Interviewer: The target is cell division protein ZapA from Bacillota: MGKKETRVEVEIFGEYYVLKGDEPEEYLRMLAQYVNKKIRQVVTRNPRLGLSKAALLTALNIADELMKLQKEYDELAELLEMDRKAK

The starting minibinder is: NPISNFEIEVDLPPEDLEKVQALVEDANRRSESVTSSREMAAVALELAANILDAIKDSESSKDAAGLVVVLVLQYVTGFRSGGLVRIKVVEKS

The two are predicted to dock like this:
């Protein structure tokens, strides 16, 4: 391995992982903090869930949030294009 | 052609790691043909569910919660950055 990559060890949900990528160290640490925050929110709201189900629900919430933000962006872009073409 | 590469080192037993690696490689292949955020989210969420199911009888299953959430986040956010996403899971050194 002759290439240099950012490498950071983070704790996620009580376990340690090493994240490697082309992104800066502060970005990778922010990812870990974000994931921990989302998992904690799910566990706090659903204290009876088993760990695997909490993880899956967290993943669903993250994906759903990002897809909704994309939809809102697309809808705004369409509205701006319609306003620009307003006949 | 931008490719977003991400690698995560995990502490899993060898047989569980092998299963996870095979599932991630399949997700990488499927992600090459997606054209929308919704399709990428479907690939990522299916991967998460498959990982948790594949190791559900292992003591490692509790240890994969962070892993699957990070994987989903990386596929979805990497796709939104406009590139191909390639993820590799390897043994922690």
């Amino acid at each position: 391995m002759g290439k240099k990559e950012t490498r950071v060890e983070v704790e996620i949900f009580g376990e340690y992982y090493v994240l490697k990528g082309d992104e800066p160290e502060e970005y990778l640490r922010m990812l870990a903090q974000y994931v921990n925050k989302k998992i904690r929110q799910v566990v706090t709201r659903n204290p009876r869930l088993g760990l695997s189900k909490a993880a899956l629900l967290t993943a669903l919430n993250i994906a759903d949030e990002l897809m909704k933000l994309q939809k809102e962006y697309d809808e705004l872009a369409e509205l701006l294009e319609m306003d620009r073409k307003a006949k | 052609n931008p490719i977003s590469n991400f690698e995560i080192e995990v502490d899993l037993p060898p047989e569980d790691l092998e299963k996870v690696q095979a599932l991630v490689e399949d997700a990488n292949r499927r992600s090459e043909s997606v054209t929308s955020s919704r399709e990428m989210a479907a690939v990522a969420l299916e991967l998460a569910a498959n990982i948790l199911d594949a190791i559900k009888d292992s003591e490692s299953s509790k240890d994969a919660a962070g892993l699957v959430v990070v994987l989903v986040l990386q596929y979805v956010t990497g796709f939104r950055s406009g590139g191909l996403v390639r993820i590799k899971v390897v043994e922690k050194s």

Designer: All structures and binding outcomes here are predictions, with no experiments behind them.

Interviewer: How does E9K change affinity for the target?

Designer: It probably lowers it sharply. Binder Glu9, on the first strand, forms salt bridges with target Arg7 and Lys20 and pairs with the backbone of target Val18. Lysine would face positive charges, so repulsion is the likely cause, though the variant has no reliable pose to inspect.

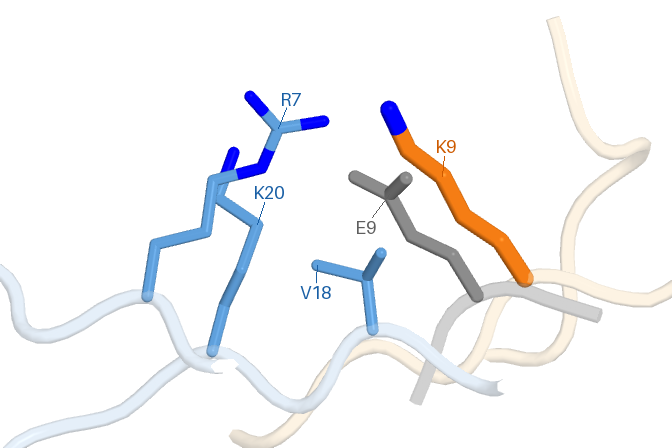
E9K, with the old side chain in gray, the new in orange, and target Arg7, Val18 and Lys20 in blue. These views use one predicted model apiece and draw its polar contacts as dashes; the description keeps to bonds found in a majority of the models.

Interviewer: What does L45F mean for target engagement?

Designer: Probably weaker engagement. Binder Leu45, on the second helix, rests against target Ala59, Leu60 and Ala63. The variant cannot be placed with confidence, but a rigid ring may fit this helical surface poorly.

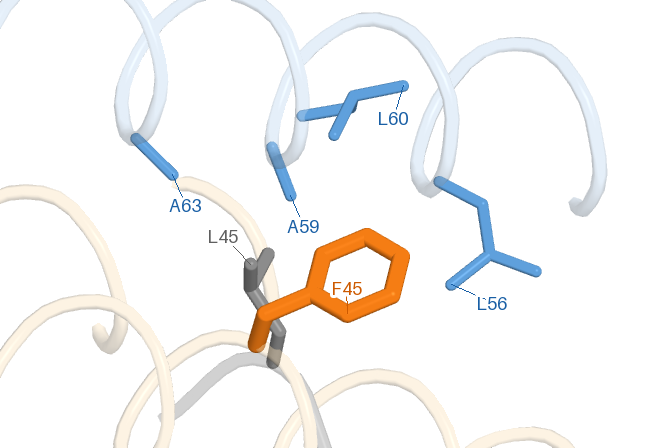
L45F beside target Leu56, Ala59, Leu60 and Ala63.

Interviewer: Is binding preserved in the V70L variant?

Designer: It is predicted to be preserved and improved, making this the incumbent. On the binder's third helix, Val70 touches target Val35, whereas leucine meets Leu19 on a target strand. The longer side chain may fill that hydrophobic space better.

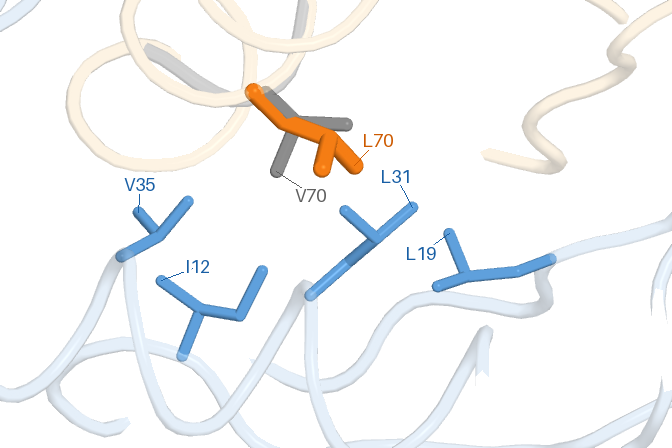
V70L among target Ile12, Leu19, Leu31 and Val35.

Interviewer: Does L70Q impair binding?

Designer: Yes, predicted binding is severely impaired, with no dependable pose. Glutamine puts a polar amide where leucine meets target Leu19, and burying it without hydrogen-bond partners is probably costly.

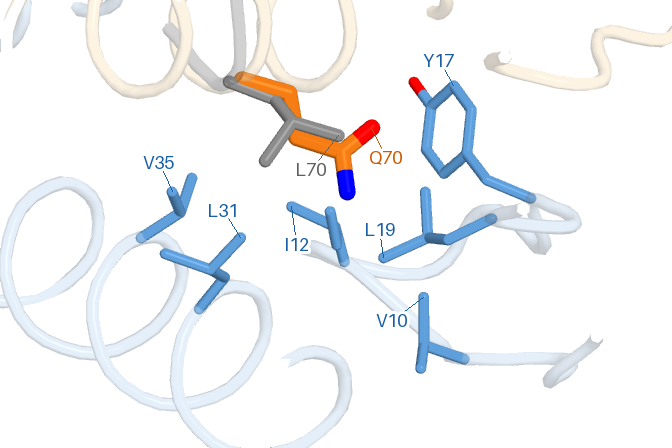
L70Q laid onto the earlier design's pose, near target Ile12, Tyr17, Leu19 and Val35.

Interviewer: Would L70A outcompete the incumbent?

Designer: No, it is expected to lose badly, and its placement is uncertain. Alanine is nonpolar but probably too short to reach target Leu19, suggesting that size matters here too.

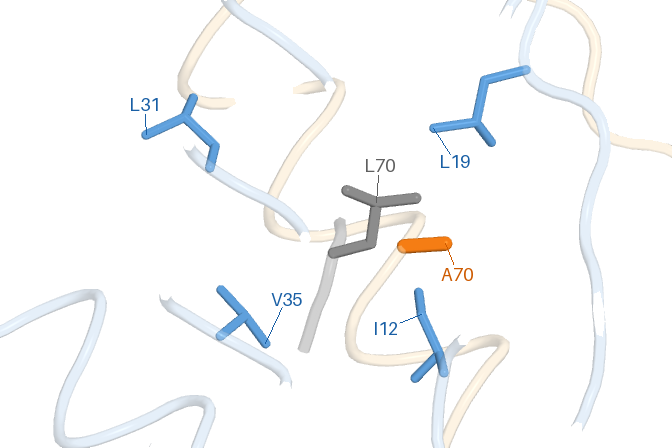
L70A with target Ile12, Leu19, Leu31 and Val35.

Interviewer: What does L45K do to complex formation?

Designer: Complex formation is predicted to be strongly disfavoured. No trustworthy pose emerges, but lysine would presumably bury a charge against target Ala59, Leu60 and Ala63, the nonpolar patch that leucine covers.

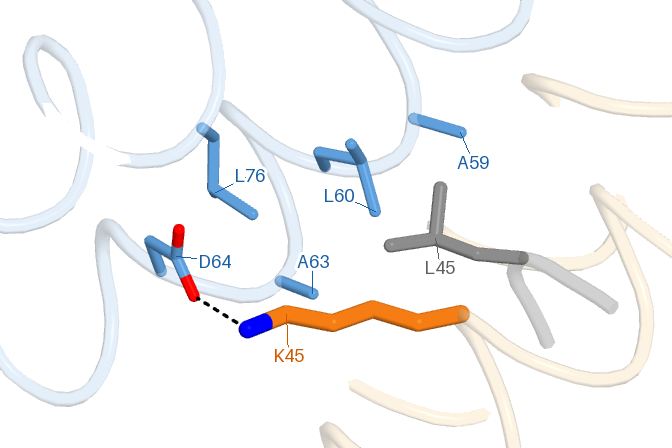
L45K near target Ala59, Leu60, Ala63 and Asp64.

Interviewer: How does E7H change affinity?

Designer: It probably lowers it greatly. On the binder's first strand, histidine keeps the backbone hydrogen bond to target Lys20 but loses glutamate's salt bridge and packing with it. Those losses seem to outweigh both removing a like charge near target Glu5 and a new contact between binder Lys62 and target Glu15.

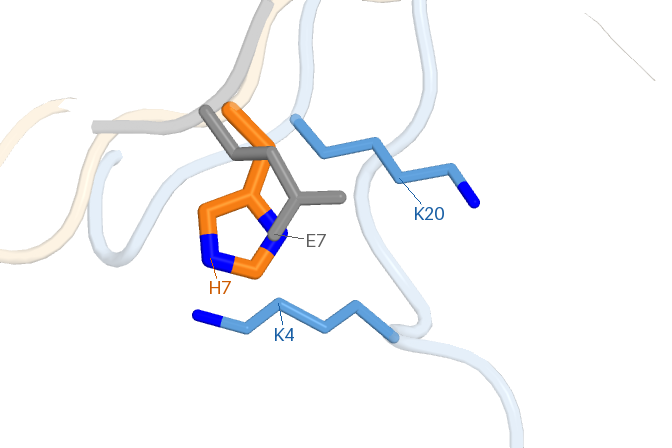
E7H beside target Lys4 and Lys20.

Interviewer: What is the consequence of S37M for engagement?

Designer: Probably stronger engagement, so the edit joins V70L in the incumbent. Binder Ser37, on the second helix, hydrogen-bonds to target Gln70. Methionine gives up that bond but lies against target Leu66, Met67 and Gln70, and the added hydrophobic contact plausibly repays it, despite some packing lost elsewhere.

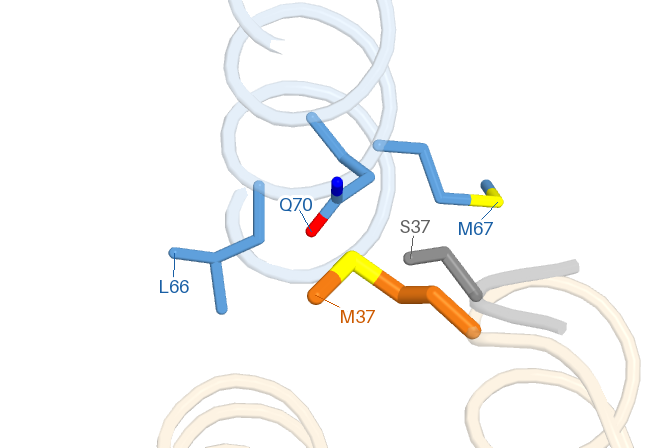
S37M with target Leu66, Met67 and Gln70.

Interviewer: Is binding preserved with V69L?

Designer: No, predicted binding is reduced. Binder Val69, on the third helix, nestles among target Val35, Ile39, Ala55 and Thr58. Leucine trades target Ala55 for Ala59, and binder Met37 loses target Leu66. Extra length may nudge the binder out of position.

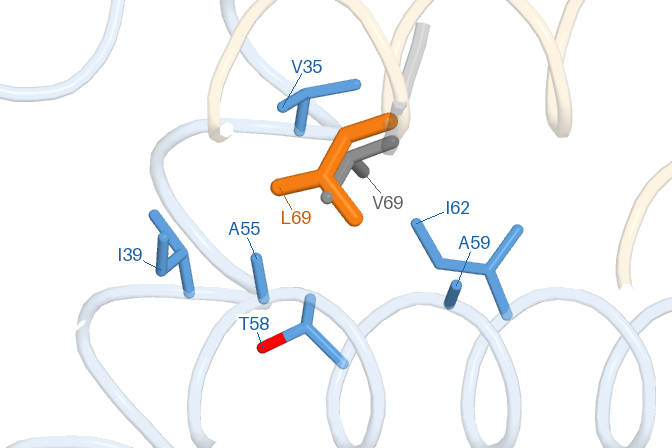
V69L among target Val35, Ile39, Ala55, Thr58 and Ala59.

Interviewer: Does A65F impair binding?

Designer: Yes, modelled binding suffers greatly. Binder Ala65, on the third helix, touches target Leu51. Phenylalanine adds target Ala55, but binder Met37 again loses target Leu66, so the ring may act as a wedge.

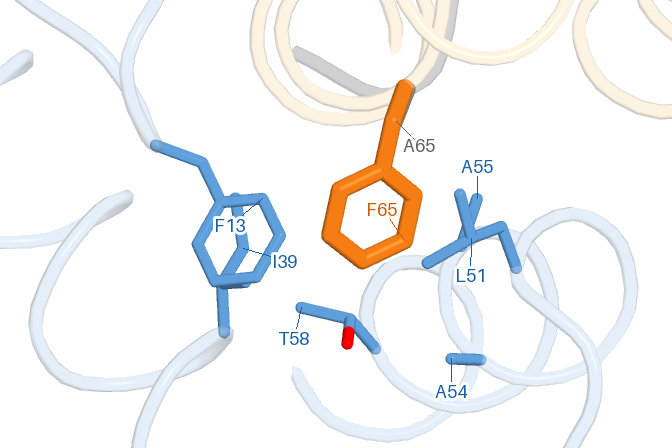
A65F near target Phe13, Leu51 and Ala55.

Interviewer: Would A41D outcompete the incumbent?

Designer: No, it is predicted to lose by a wide margin. Binder Ala41, on the second helix, meets target Met67. Aspartate also reaches target Ala63, probably burying its charge in nonpolar surroundings, while nearby binder Met37 loses target Leu66 and Gln70.

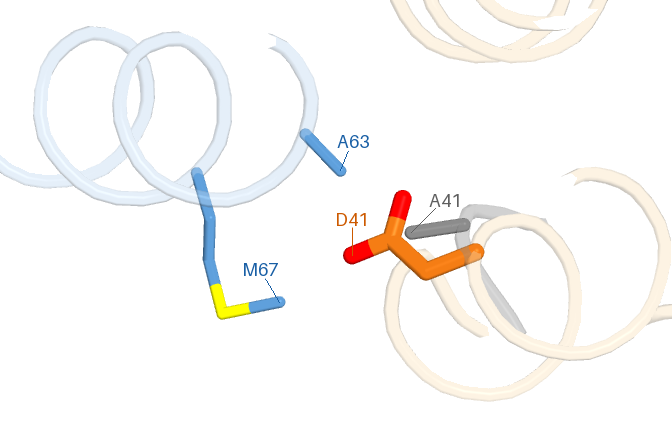
A41D beside target Ala63 and Met67.

Interviewer: How does L45F affect complex formation now that V70L+S37M is in place?

Designer: It is predicted to be strongly disfavoured. The ring keeps target Leu60 but leaves Ala59 and Ala63 for Leu56, and binder Met37 loses target Leu66. Leucine's shape apparently fits better in both backgrounds.

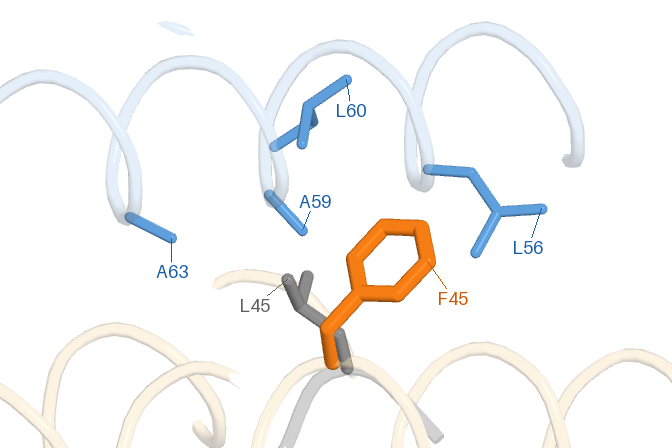
L45F with target Leu56, Ala59, Leu60 and Ala63.

Interviewer: How does D63K change affinity?

Designer: It probably raises it, and the edit is carried forward. Binder Asp63, on the third helix, sits near the negative charge of target Glu15. Lysine keeps that contact and the backbone hydrogen bond to target Tyr17. No salt bridge appears, so relief of repulsion is the likelier explanation. Packing shifts too: binder Leu73 gains target Val35 and Ile62, while binder Leu45 loses target Ala63.

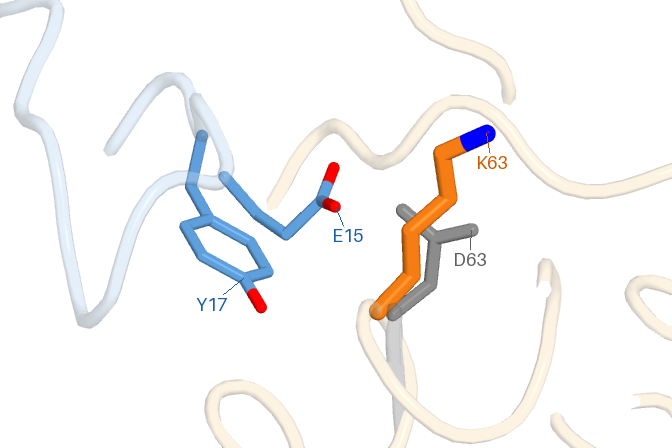
D63K beside target Glu15 and Tyr17.

Interviewer: What does A49L mean for engagement?

Designer: Probably no change, so the incumbent stays. Alanine and leucine both touch target Leu56 from the binder's second helix, and the extra carbons find no new partner.

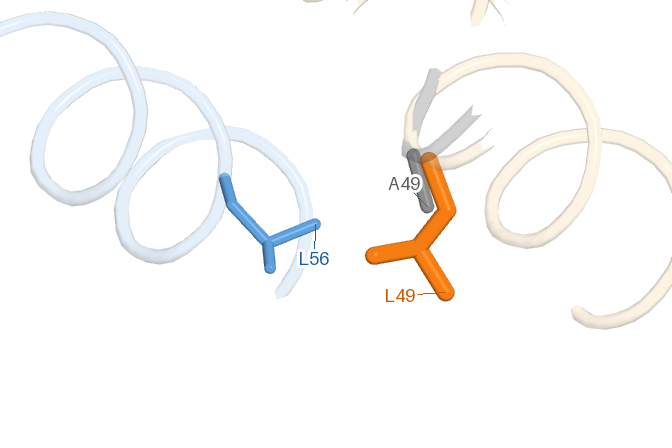
A49L next to target Leu56.

Interviewer: Is binding preserved with L70F?

Designer: Yes, it is predicted to be essentially preserved, and the incumbent keeps leucine. Binder Leu70 now contacts target Ile12, Tyr17 and Leu19; phenylalanine exchanges target Tyr17 for Leu31. This pocket seems to accept either large hydrophobic side chain.

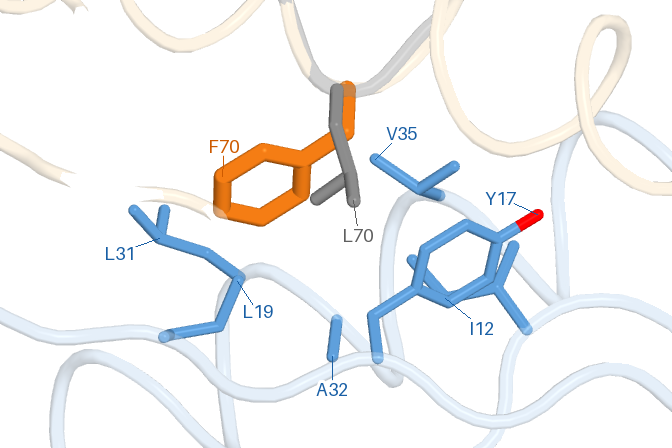
L70F among target Ile12, Tyr17, Leu19 and Leu31.

Interviewer: Does V72I impair binding?

Designer: Yes, predicted binding is impaired. Both side chains meet target Ala59 from the binder's third helix, but neighbouring binder Leu73 loses target Ile62. The added carbon may crowd a close fit.

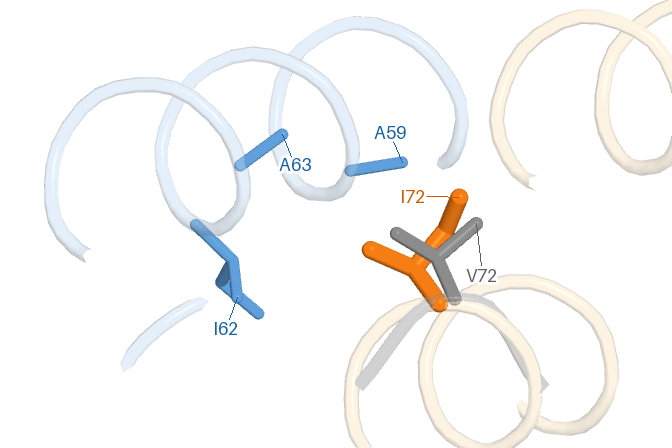
V72I near target Ala59, Ile62 and Ala63.

Interviewer: Would L52F outcompete the incumbent?

Designer: Plausibly not; they are predicted to be evenly matched, so leucine stays. On the binder's second helix, either residue covers target Ser52, Ala55 and Leu56. Elsewhere, a new backbone hydrogen bond from binder Gly66 to target Tyr17 may offset some lost packing.

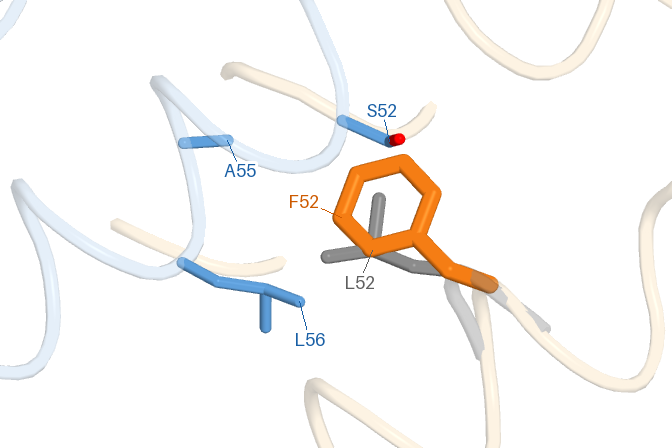
L52F with target Ser52, Ala55 and Leu56.

Interviewer: What does R80N do to complex formation?

Designer: It is predicted to leave it unaffected, and the edit is not kept. Binder Arg80, on the third helix, hydrogen-bonds to target Gln70, which asparagine only grazes. That bond apparently contributes little.

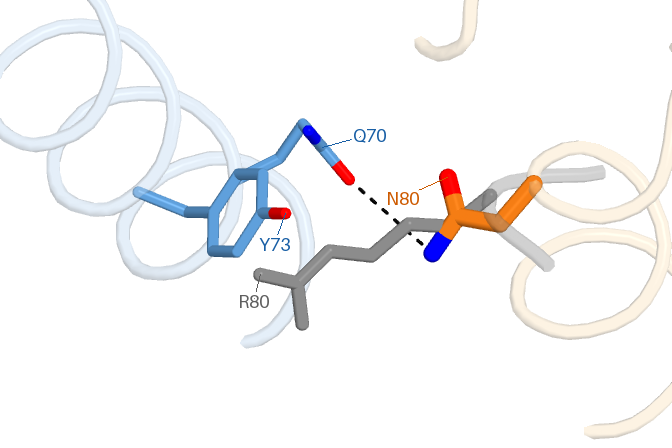
R80N near target Gln70 and Tyr73.

Interviewer: Which design is best overall?

Designer: V70L+S37M+D63K, which has a confidently modelled interface and is predicted to bind far better than the start: NPISNFEIEVDLPPEDLEKVQALVEDANRRSESVTSMREMAAVALELAANILDAIKDSESSKKAAGLVVLLVLQYVTGFRSGGLVRIKVVEKS

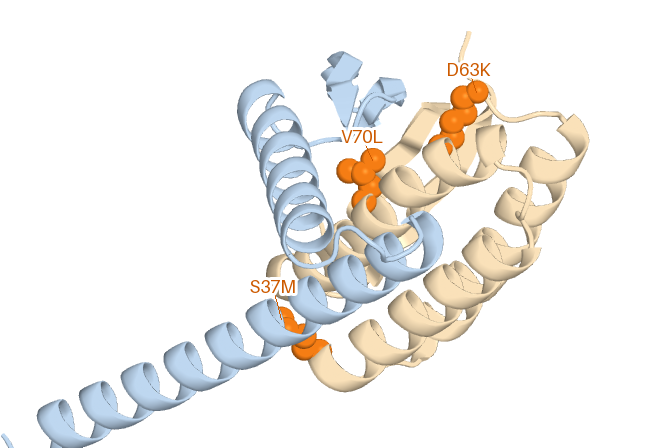
The final complex, with the target in pale blue, the binder in pale orange and the V70L+S37M+D63K side chains as orange spheres.

Interviewer: What does this target want from a binder?

Designer: The predictions favour a strand that pairs with the backbone of target Val18 and Lys20, with glutamates at binder positions 7 and 9 facing the target's positive charges. Near target Glu15, they prefer lysine to aspartate at binder position 63.

On the binder's helices, they favour hydrophobic side chains sized to each site: methionine at 37, leucine at 45, leucine or phenylalanine at 70, alanine at 41 and 65, and valine at 69 and 72. Binder positions 49, 52 and 80 tolerate the alternatives tried.

They disfavour a binder that loses the strand's salt bridges, carries charge at 41 or 45, has a polar or tiny residue at 70, or adds bulk at 45, 65, 69 or 72.